Designing a minibinder against a glutamyl-tRNA amidotransferase

An arginine stands beside a run of leucines on a helix of this target, a glutamyl-tRNA amidotransferase from an unclassified Sphingomonas. It offers a binder both a greasy stalk to lean on and a charged tip for hydrogen bonds.

Target sequence: MAIIIDITDKLTLLRRARRLAKDVQRSQLRMAQGLLQATEDEVKRQMQVLCDQEAGKDEVDAAIEIMPLLTKLLLQRREKLGRLEAEFLGNPYGDVEEE

Starting binder, 92 residues: DSEWLLKRLLALLEGMMAFVAPYLPAEERKEIIKSYTDRAQKAIEESDPEDRARLQKILDSALESAKEIEKEAIEEAIKSGRSREEIEAEEA

This is the structural model for those sequences.
């Protein structure tokens, strides 16, 4: 009797934990998507400066200095988003029964 | 200034490889790298002779970095599947 009740309680808690984990993963995906978008926007803005023949020397110099850091950050954020996407879509500990 | 122009071209190439490479066929990526390399070589040839060896090292290092960035961007796109169809078309 107690063993059966204990197993049922553990299954209920496990399901709740899996649901919470899935909700956390959704939040992480949204945050990672936002950070990636912001980084892509900044890379695009700096490339526009580098292409603009009317851009000031100080602005172009700043773009030259920051581009290596931005591209590294961009690649890191794409890689993190890809990991989070794979974990969300293919994980067995998320909302597996949610269809 | 030849050095300034070189650095500007190489920063733009790096941004192109990081930002656009996952959406381009391999032939277009190679053309972009070649175009920027040719323009960079011209800027070096127009520079003072005493600077050319140093500027050539800057170009060589930047090209290696840009190609590594391209590789990493393509590998990430394959993982995400976003550029899979473009990569498959490239091999056809």
């Amino acid at each position: 009797m107690a063993i059966i009740i204990d197993i049922t309680d553990k299954l209920t808690l496990l399901r709740r934990a899996r649901r919470l984990a899935k909700d956390v993963q959704r939040s992480q995906l949204r945050m990672a998507q936002g950070l990636l978008q912001a980084t892509e926007d900044e890379v695009k803005r700096q490339m526009q400066v580098l292409c603009d023949q009317e851009a000031g020397k100080d602005e172009v110099d700043a773009a030259i200095e920051i581009m290596p850091l931005l591209t590294k950050l961009l690649l890191q954020r794409r890689e993190k988003l890809g990991r989070l996407e794979a974990e969300f879509l293919g994980n067995p500990y998320g909302d597996v029964e949610e269809e | 200034d030849s050095e300034w122009l070189l650095k500007r071209l190489l920063a733009l190439l790096e941004g192109m490889m990081a930002f656009v490479a996952p959406y381009l066929p391999a032939e277009e990526r190679k053309e972009i790298i070649k175009s920027y390399t040719d323009r960079a070589q011209k800027a070096i040839e127009e520079s003072d002779p005493e600077d050319r060896a140093r500027l050539q090292k800057i170009l060589d290092s930047a090209l290696e970095s840009a190609k590594e960035i391209e590789k990493e961007a393509i590998e990430e796109a394959i993982k995400s599947g976003r550029s899979r169809e473009e990569i498959e078309a490239e091999e056809a």

All structures and binding effects described here came from computation, not experiment.

That arginine, target R78, began hydrogen-bonded to the backbone of binder A18. Along the same first helix, binder W4, R8, A11 and L12 covered a patch including target M47, L50, V60 and I64, while the third helix met target L75, R78 and E79. Each trial made two mutations in the best binder so far, the incumbent, and they were carried forward only if the variant came out ahead.

Trial 1, L to R at position 12 and E to M at position 76, was predicted to weaken binding. The arginine kept target L50 and C51 but lost M47, as did binder F19, while the methionine retained the glutamate's partners. Charge may be a poor match for the greasy surface around target M47.

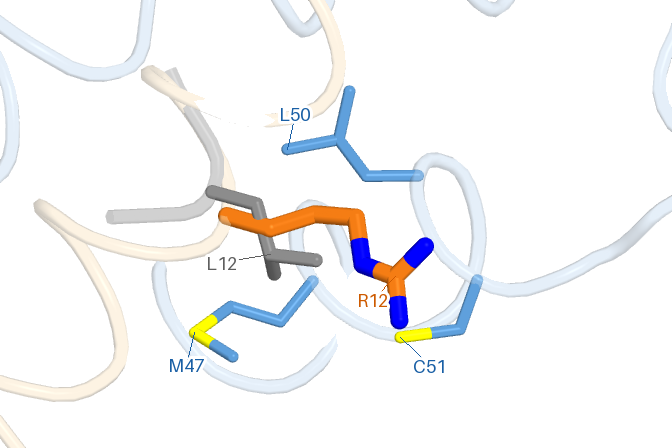
L to R at position 12 by target M47, L50 and C51, with the old side chain gray, the new one orange and target residues blue. The close-ups each come from a single predicted structure, whose polar contacts are dashed; the text goes by what most predictions agree on, which may be fewer bonds.

In trial 2, E to R at position 14 and E to S at position 76 were predicted to be neutral. The arginine preserved contact with target P68 and T71 and added a hydrogen bond to the P68 backbone, perhaps offset by repulsion from target K72. The serine still reached target R78 and E79.

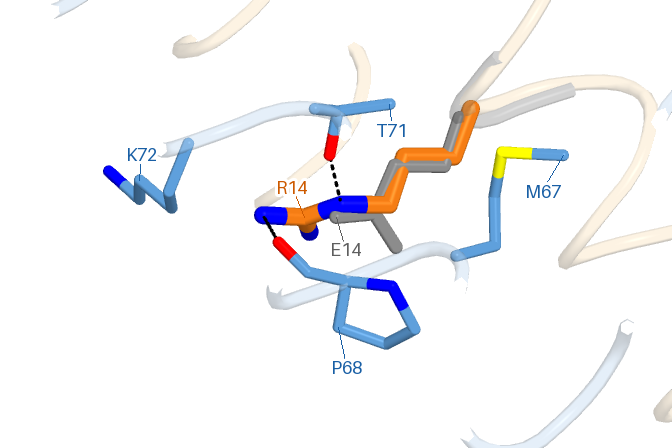
E to R at position 14 by target M67, P68, T71 and K72.

Trial 3 paired A to Q at position 11 with S to N at position 80 and was expected to hurt badly. The binder could no longer be placed reliably. Its alanine had nestled among target L50, I64 and M67, whereas its serine only grazed the target, so crowding at position 11 seems the likelier cause.

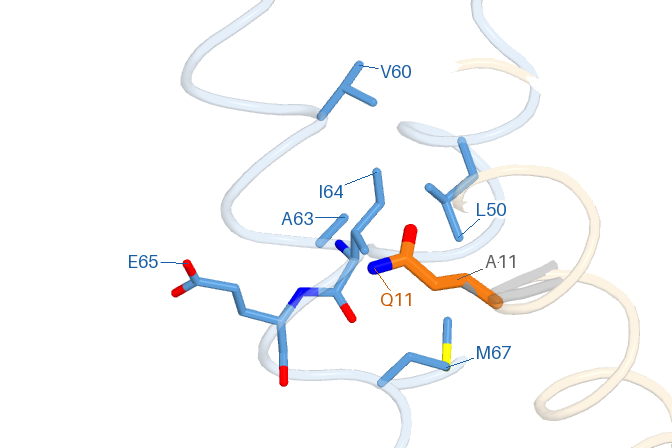
A to Q at position 11, overlaid on the earlier pose, with target L50, V60, A63, I64, E65 and M67.

Trial 4, A to L at position 11 and A to F at position 18, was far inferior by the score. The leucine kept the same neighbours and the phenylalanine added target L74 and L75, but binder E14 lost target T71 and binder I69 lost target L75. The extra bulk may have wedged the helices apart.

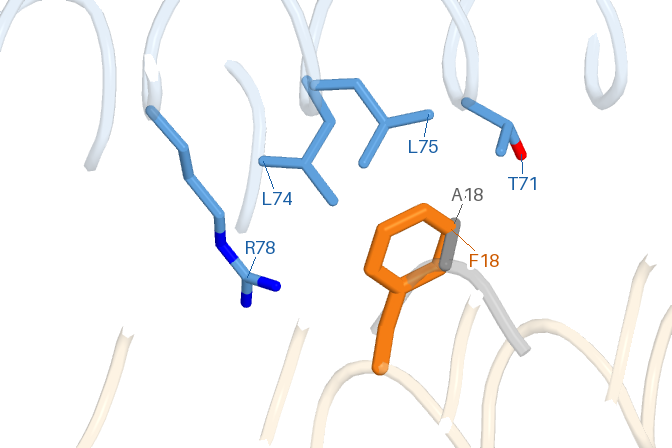
A to F at position 18 by target T71, L74, L75 and R78.

Trial 5, E to A at position 45 and E to I at position 76, was predicted to strengthen binding and became the incumbent. Position 45, on the second helix, had no steady target contact either way. The isoleucine added target L75 to R78 and E79, plausibly a good hydrophobic fit, though neither mutation was tested alone.

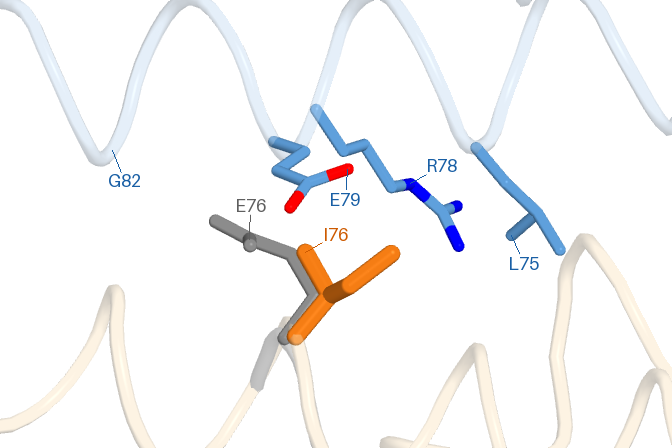
E to I at position 76 by target L75, R78, E79 and G82.

In trial 6, R to Y at position 8 and A to L at position 11 were predicted to be strongly deleterious. No trustworthy complex emerged. The arginine had hydrogen-bonded to the backbone of target L50 and D52, an arrangement tyrosine would struggle to copy, and position 11 had again grown.

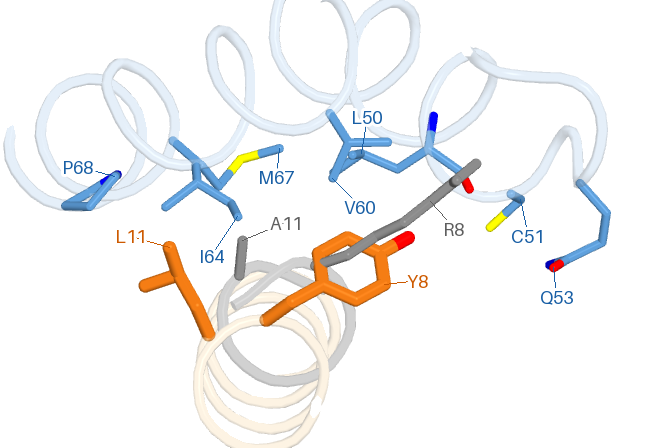
R to Y at position 8 and A to L at position 11 by target L50, C51, Q53, V60, I64, M67 and P68.

Trial 7 combined A to V at position 11 with A to N at position 18, and predicted binding weakened greatly. The valine kept alanine's partners, and the asparagine gained target L74, L75 and another hydrogen bond to R78. Yet binder E14 came off target P68 and T71, suggesting that even modest growth unseated the helix.

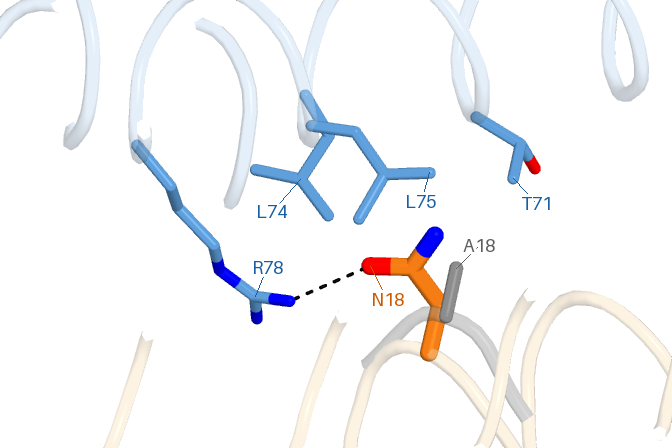
A to N at position 18 by target T71, L74, L75 and R78.

Trial 8, E to D at position 14 and A to Y at position 73, was expected to hurt. Aspartate, one carbon shorter, lost the hydrogen bond to target T71 and only brushed P68. The tyrosine reached target L75 and the T71 backbone, but binder F19 lost target L74 and R78.

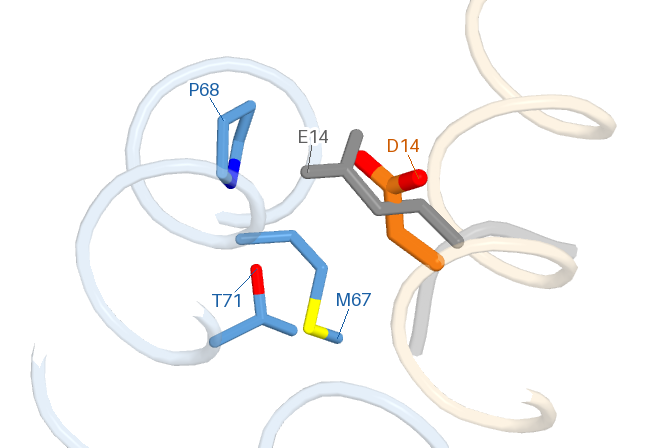
E to D at position 14 by target M67, P68 and T71.

Trial 9, L to F at position 12 and R to N at position 84, scored about level with the incumbent. Phenylalanine covered target M47, L50 and C51 as leucine had. The asparagine gave up a salt bridge to target E85, a loss that was apparently cheap or compensated.

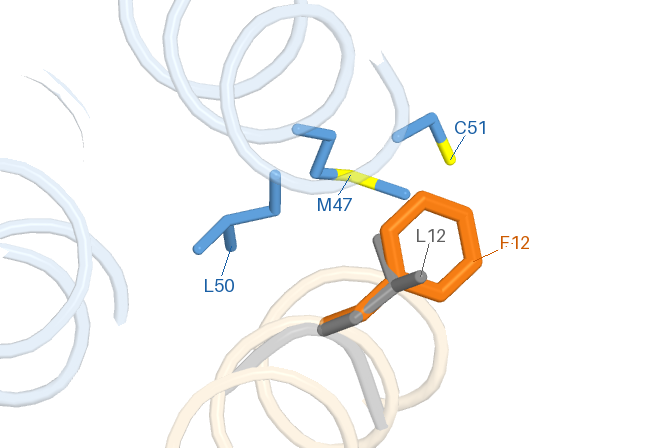
L to F at position 12 by target M47, L50 and C51.

In trial 10, M to R at position 16 and I to E at position 87 left predicted binding about the same. Position 16 skimmed target M47 before and after. The glutamate abandoned isoleucine's contacts with target E85, F88 and L89, which suggests they contributed little.

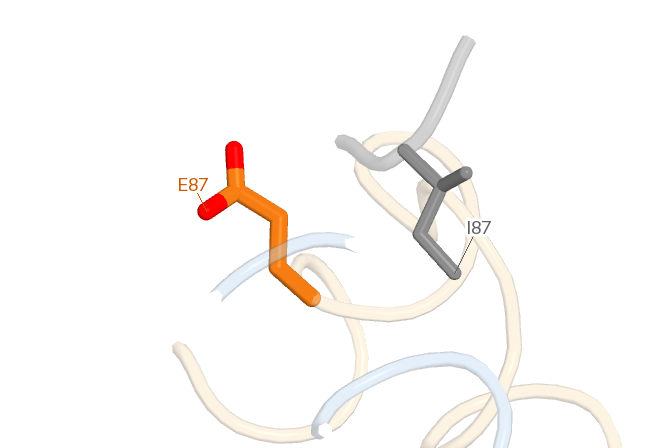
I to E at position 87, with the old binder overlaid on the new pose and no target residue near enough to draw.

Trial 11, E to L at position 14 and F to S at position 19, was predicted to be beneficial, and both mutations joined the incumbent. Leucine traded the hydrogen bond to target T71 for nonpolar contact across M67, P68 and T71. Serine shed the ring's contacts with target E40, V43, K44 and L74 but kept a backbone hydrogen bond to R78. Binder M16 settled against target M47, and binder I69 and A73 against target L75, so the pair may have allowed a closer fit.

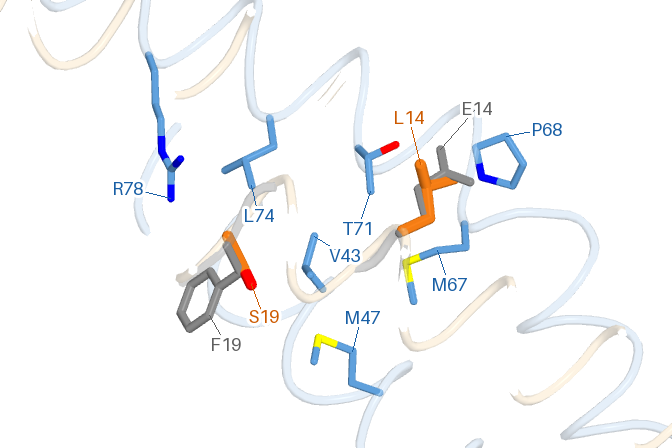
F to S at position 19 and E to L at position 14 by target V43, M47, M67, P68, T71, L74 and R78.

Trial 12, K to V at position 7 and G to L at position 15, was far inferior by the score. The binder's placement became uncertain. The lysine had rested on target I64, and the glycine lay just at the reach of target V43, M47, M67 and T71, probably leaving no room for leucine.

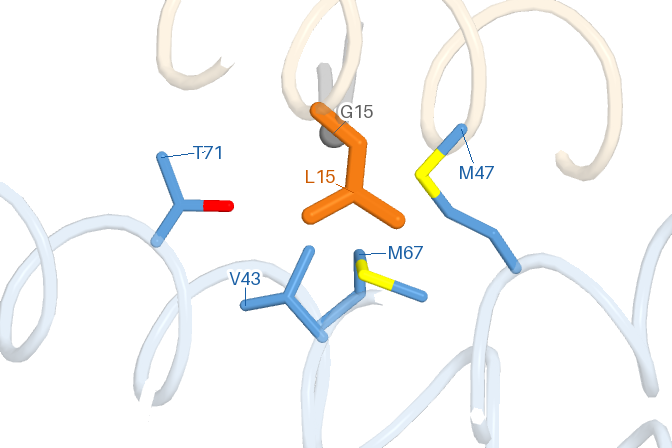
G to L at position 15 by target V43, M47, M67 and T71.

In trial 13, R to V at position 8 and A to L at position 18 were predicted to weaken binding sharply. Valine touched target I64 but could not replace arginine's hydrogen bonds. The leucine gained target L74 and L75, while binder A11 lost target L50 and I64, as though the helix had been levered up.

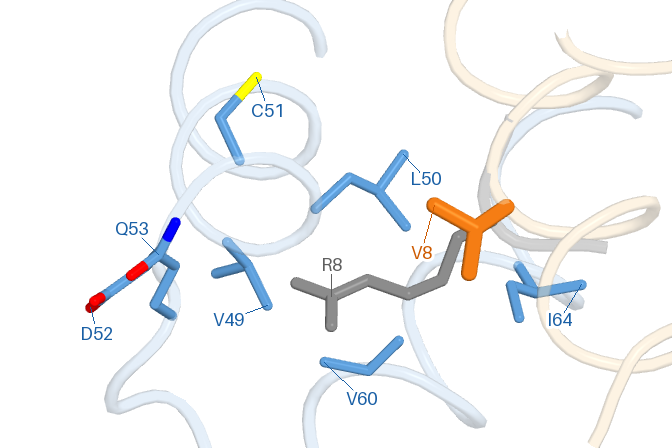
R to V at position 8 by target V49, L50, C51, D52, Q53, V60 and I64.

Trial 14 repeated R to V at position 8, now with L to W at position 12, and was predicted to be deleterious. The hydrogen bonds to target L50 and D52 vanished again, and tryptophan retained only M47 of leucine's partners. The milder setback hints that leucine at position 18 had added to the previous one.

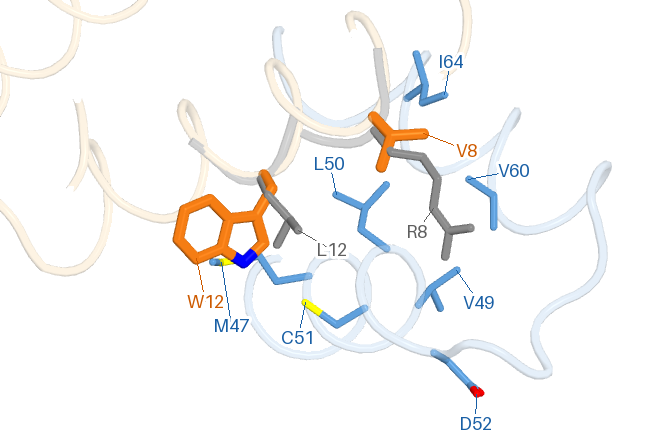
R to V at position 8 and L to W at position 12 by target M47, V49, L50, C51, D52, V60 and I64.

Trial 15, L to M at position 14 and A to L at position 73, was inferior by the score. Flexible methionine only grazed the target surface that leucine had covered. Position 73 gained target R78, but binder S19 lost its hydrogen bond to that arginine, so either mutation could have been responsible.

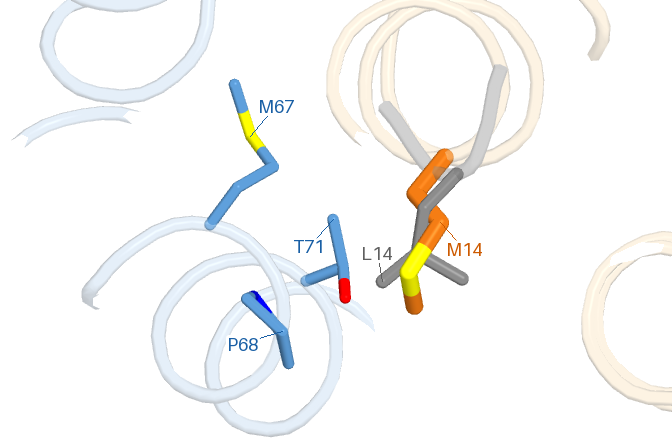
L to M at position 14 by target M67, P68 and T71.

In trial 16, W to N at position 4 and E to D at position 91 were predicted to be neutral. Asparagine gave up tryptophan's hold on target K57 and V60 and its hydrogen bond to D61, while position 91 stayed free. The contacts do not explain why this cost so little.

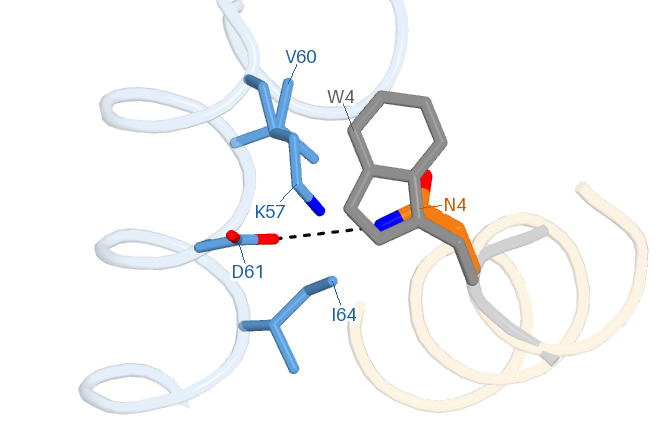
W to N at position 4 by target K57, V60, D61 and I64.

Trial 17, L to I at position 14 and A to E at position 73, was expected to hurt. Isoleucine, which branches nearer the backbone, kept target T71 but missed M67 and P68. The glutamate formed a salt bridge with target R78, possibly drawing it away from binder S19, whose hydrogen bond disappeared.

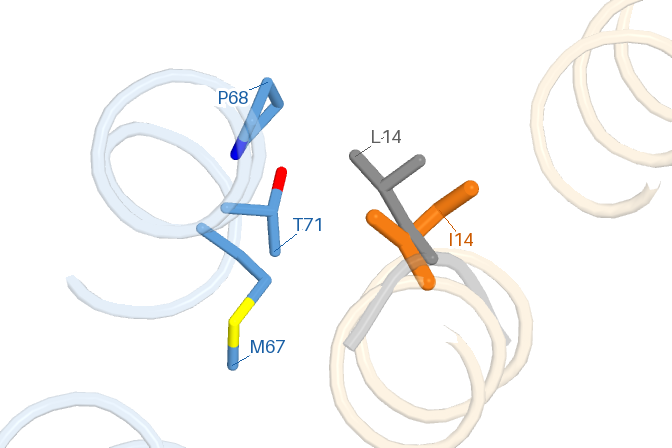
L to I at position 14 by target M67, P68 and T71.

Trial 18, L to I at position 12 and E to Q at position 91, made no clear difference to predicted binding. Here isoleucine matched leucine's hydrophobic contacts with target M47, L50 and C51, and position 91 still found no steady partner.

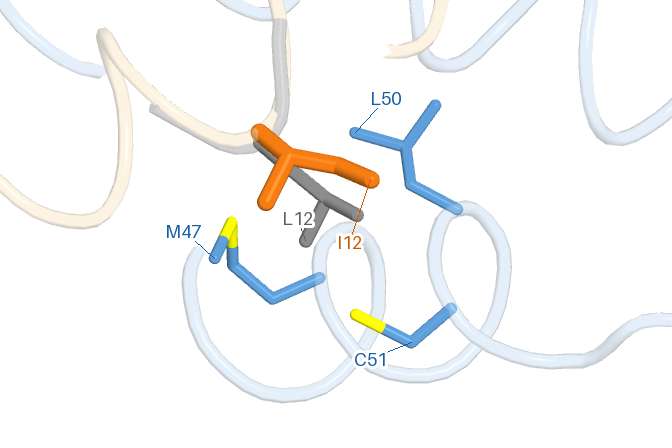
L to I at position 12 by target M47, L50 and C51.

In trial 19, K to Q at position 7 and S to P at position 83 were predicted to be severely deleterious. Glutamine kept lysine's contact with target I64. Proline lost serine's contacts with target E85 and A86 and its hydrogen bond to N91, and binder K79 left target Y93 and G94. Lacking a backbone amide hydrogen, proline probably distorted the third helix.

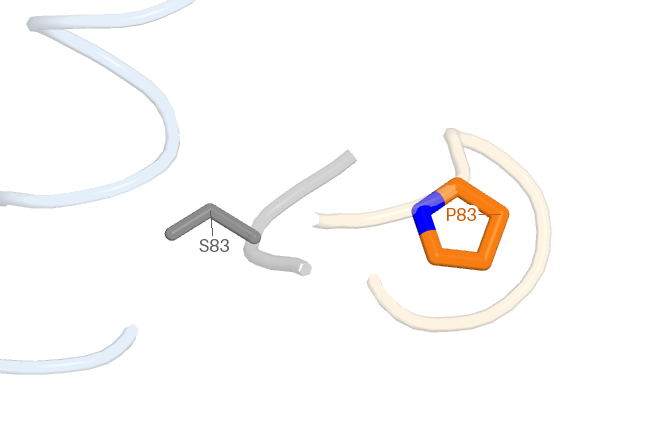
S to P at position 83, with the old binder overlaid on the new pose and no target residue near enough to draw.

The best design overall came from trial 11. It carried E to L at position 14, F to S at position 19, E to A at position 45 and E to I at position 76.

Final binder: DSEWLLKRLLALLLGMMASVAPYLPAEERKEIIKSYTDRAQKAIAESDPEDRARLQKILDSALESAKEIEKEAIEIAIKSGRSREEIEAEEA

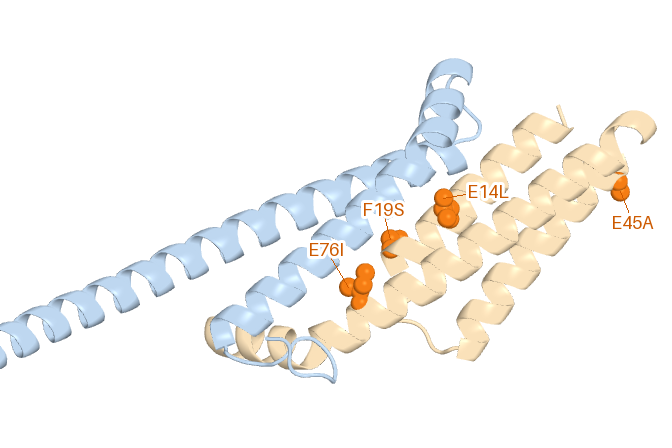
The final complex, with the target pale blue, the binder pale orange and side chains that differ from the start as orange spheres.

The predictions favor a binder whose first helix lies close against the target, although paired mutations make each assignment an inference. That means arginine at position 8 to hydrogen-bond to the target backbone, leucine, isoleucine or phenylalanine at 12, and leucine at 14 together with serine at 19. On the third helix, they favor isoleucine at 76 against target L75 and R78, alanine at 73 and serine at 83. Binder positions 4, 16, 84, 87 and 91 appeared more forgiving. The predictions argue against enlarging binder A11, G15 or A18, putting proline at 83, or gaining new contacts around target R78 at the expense of the helix's existing fit.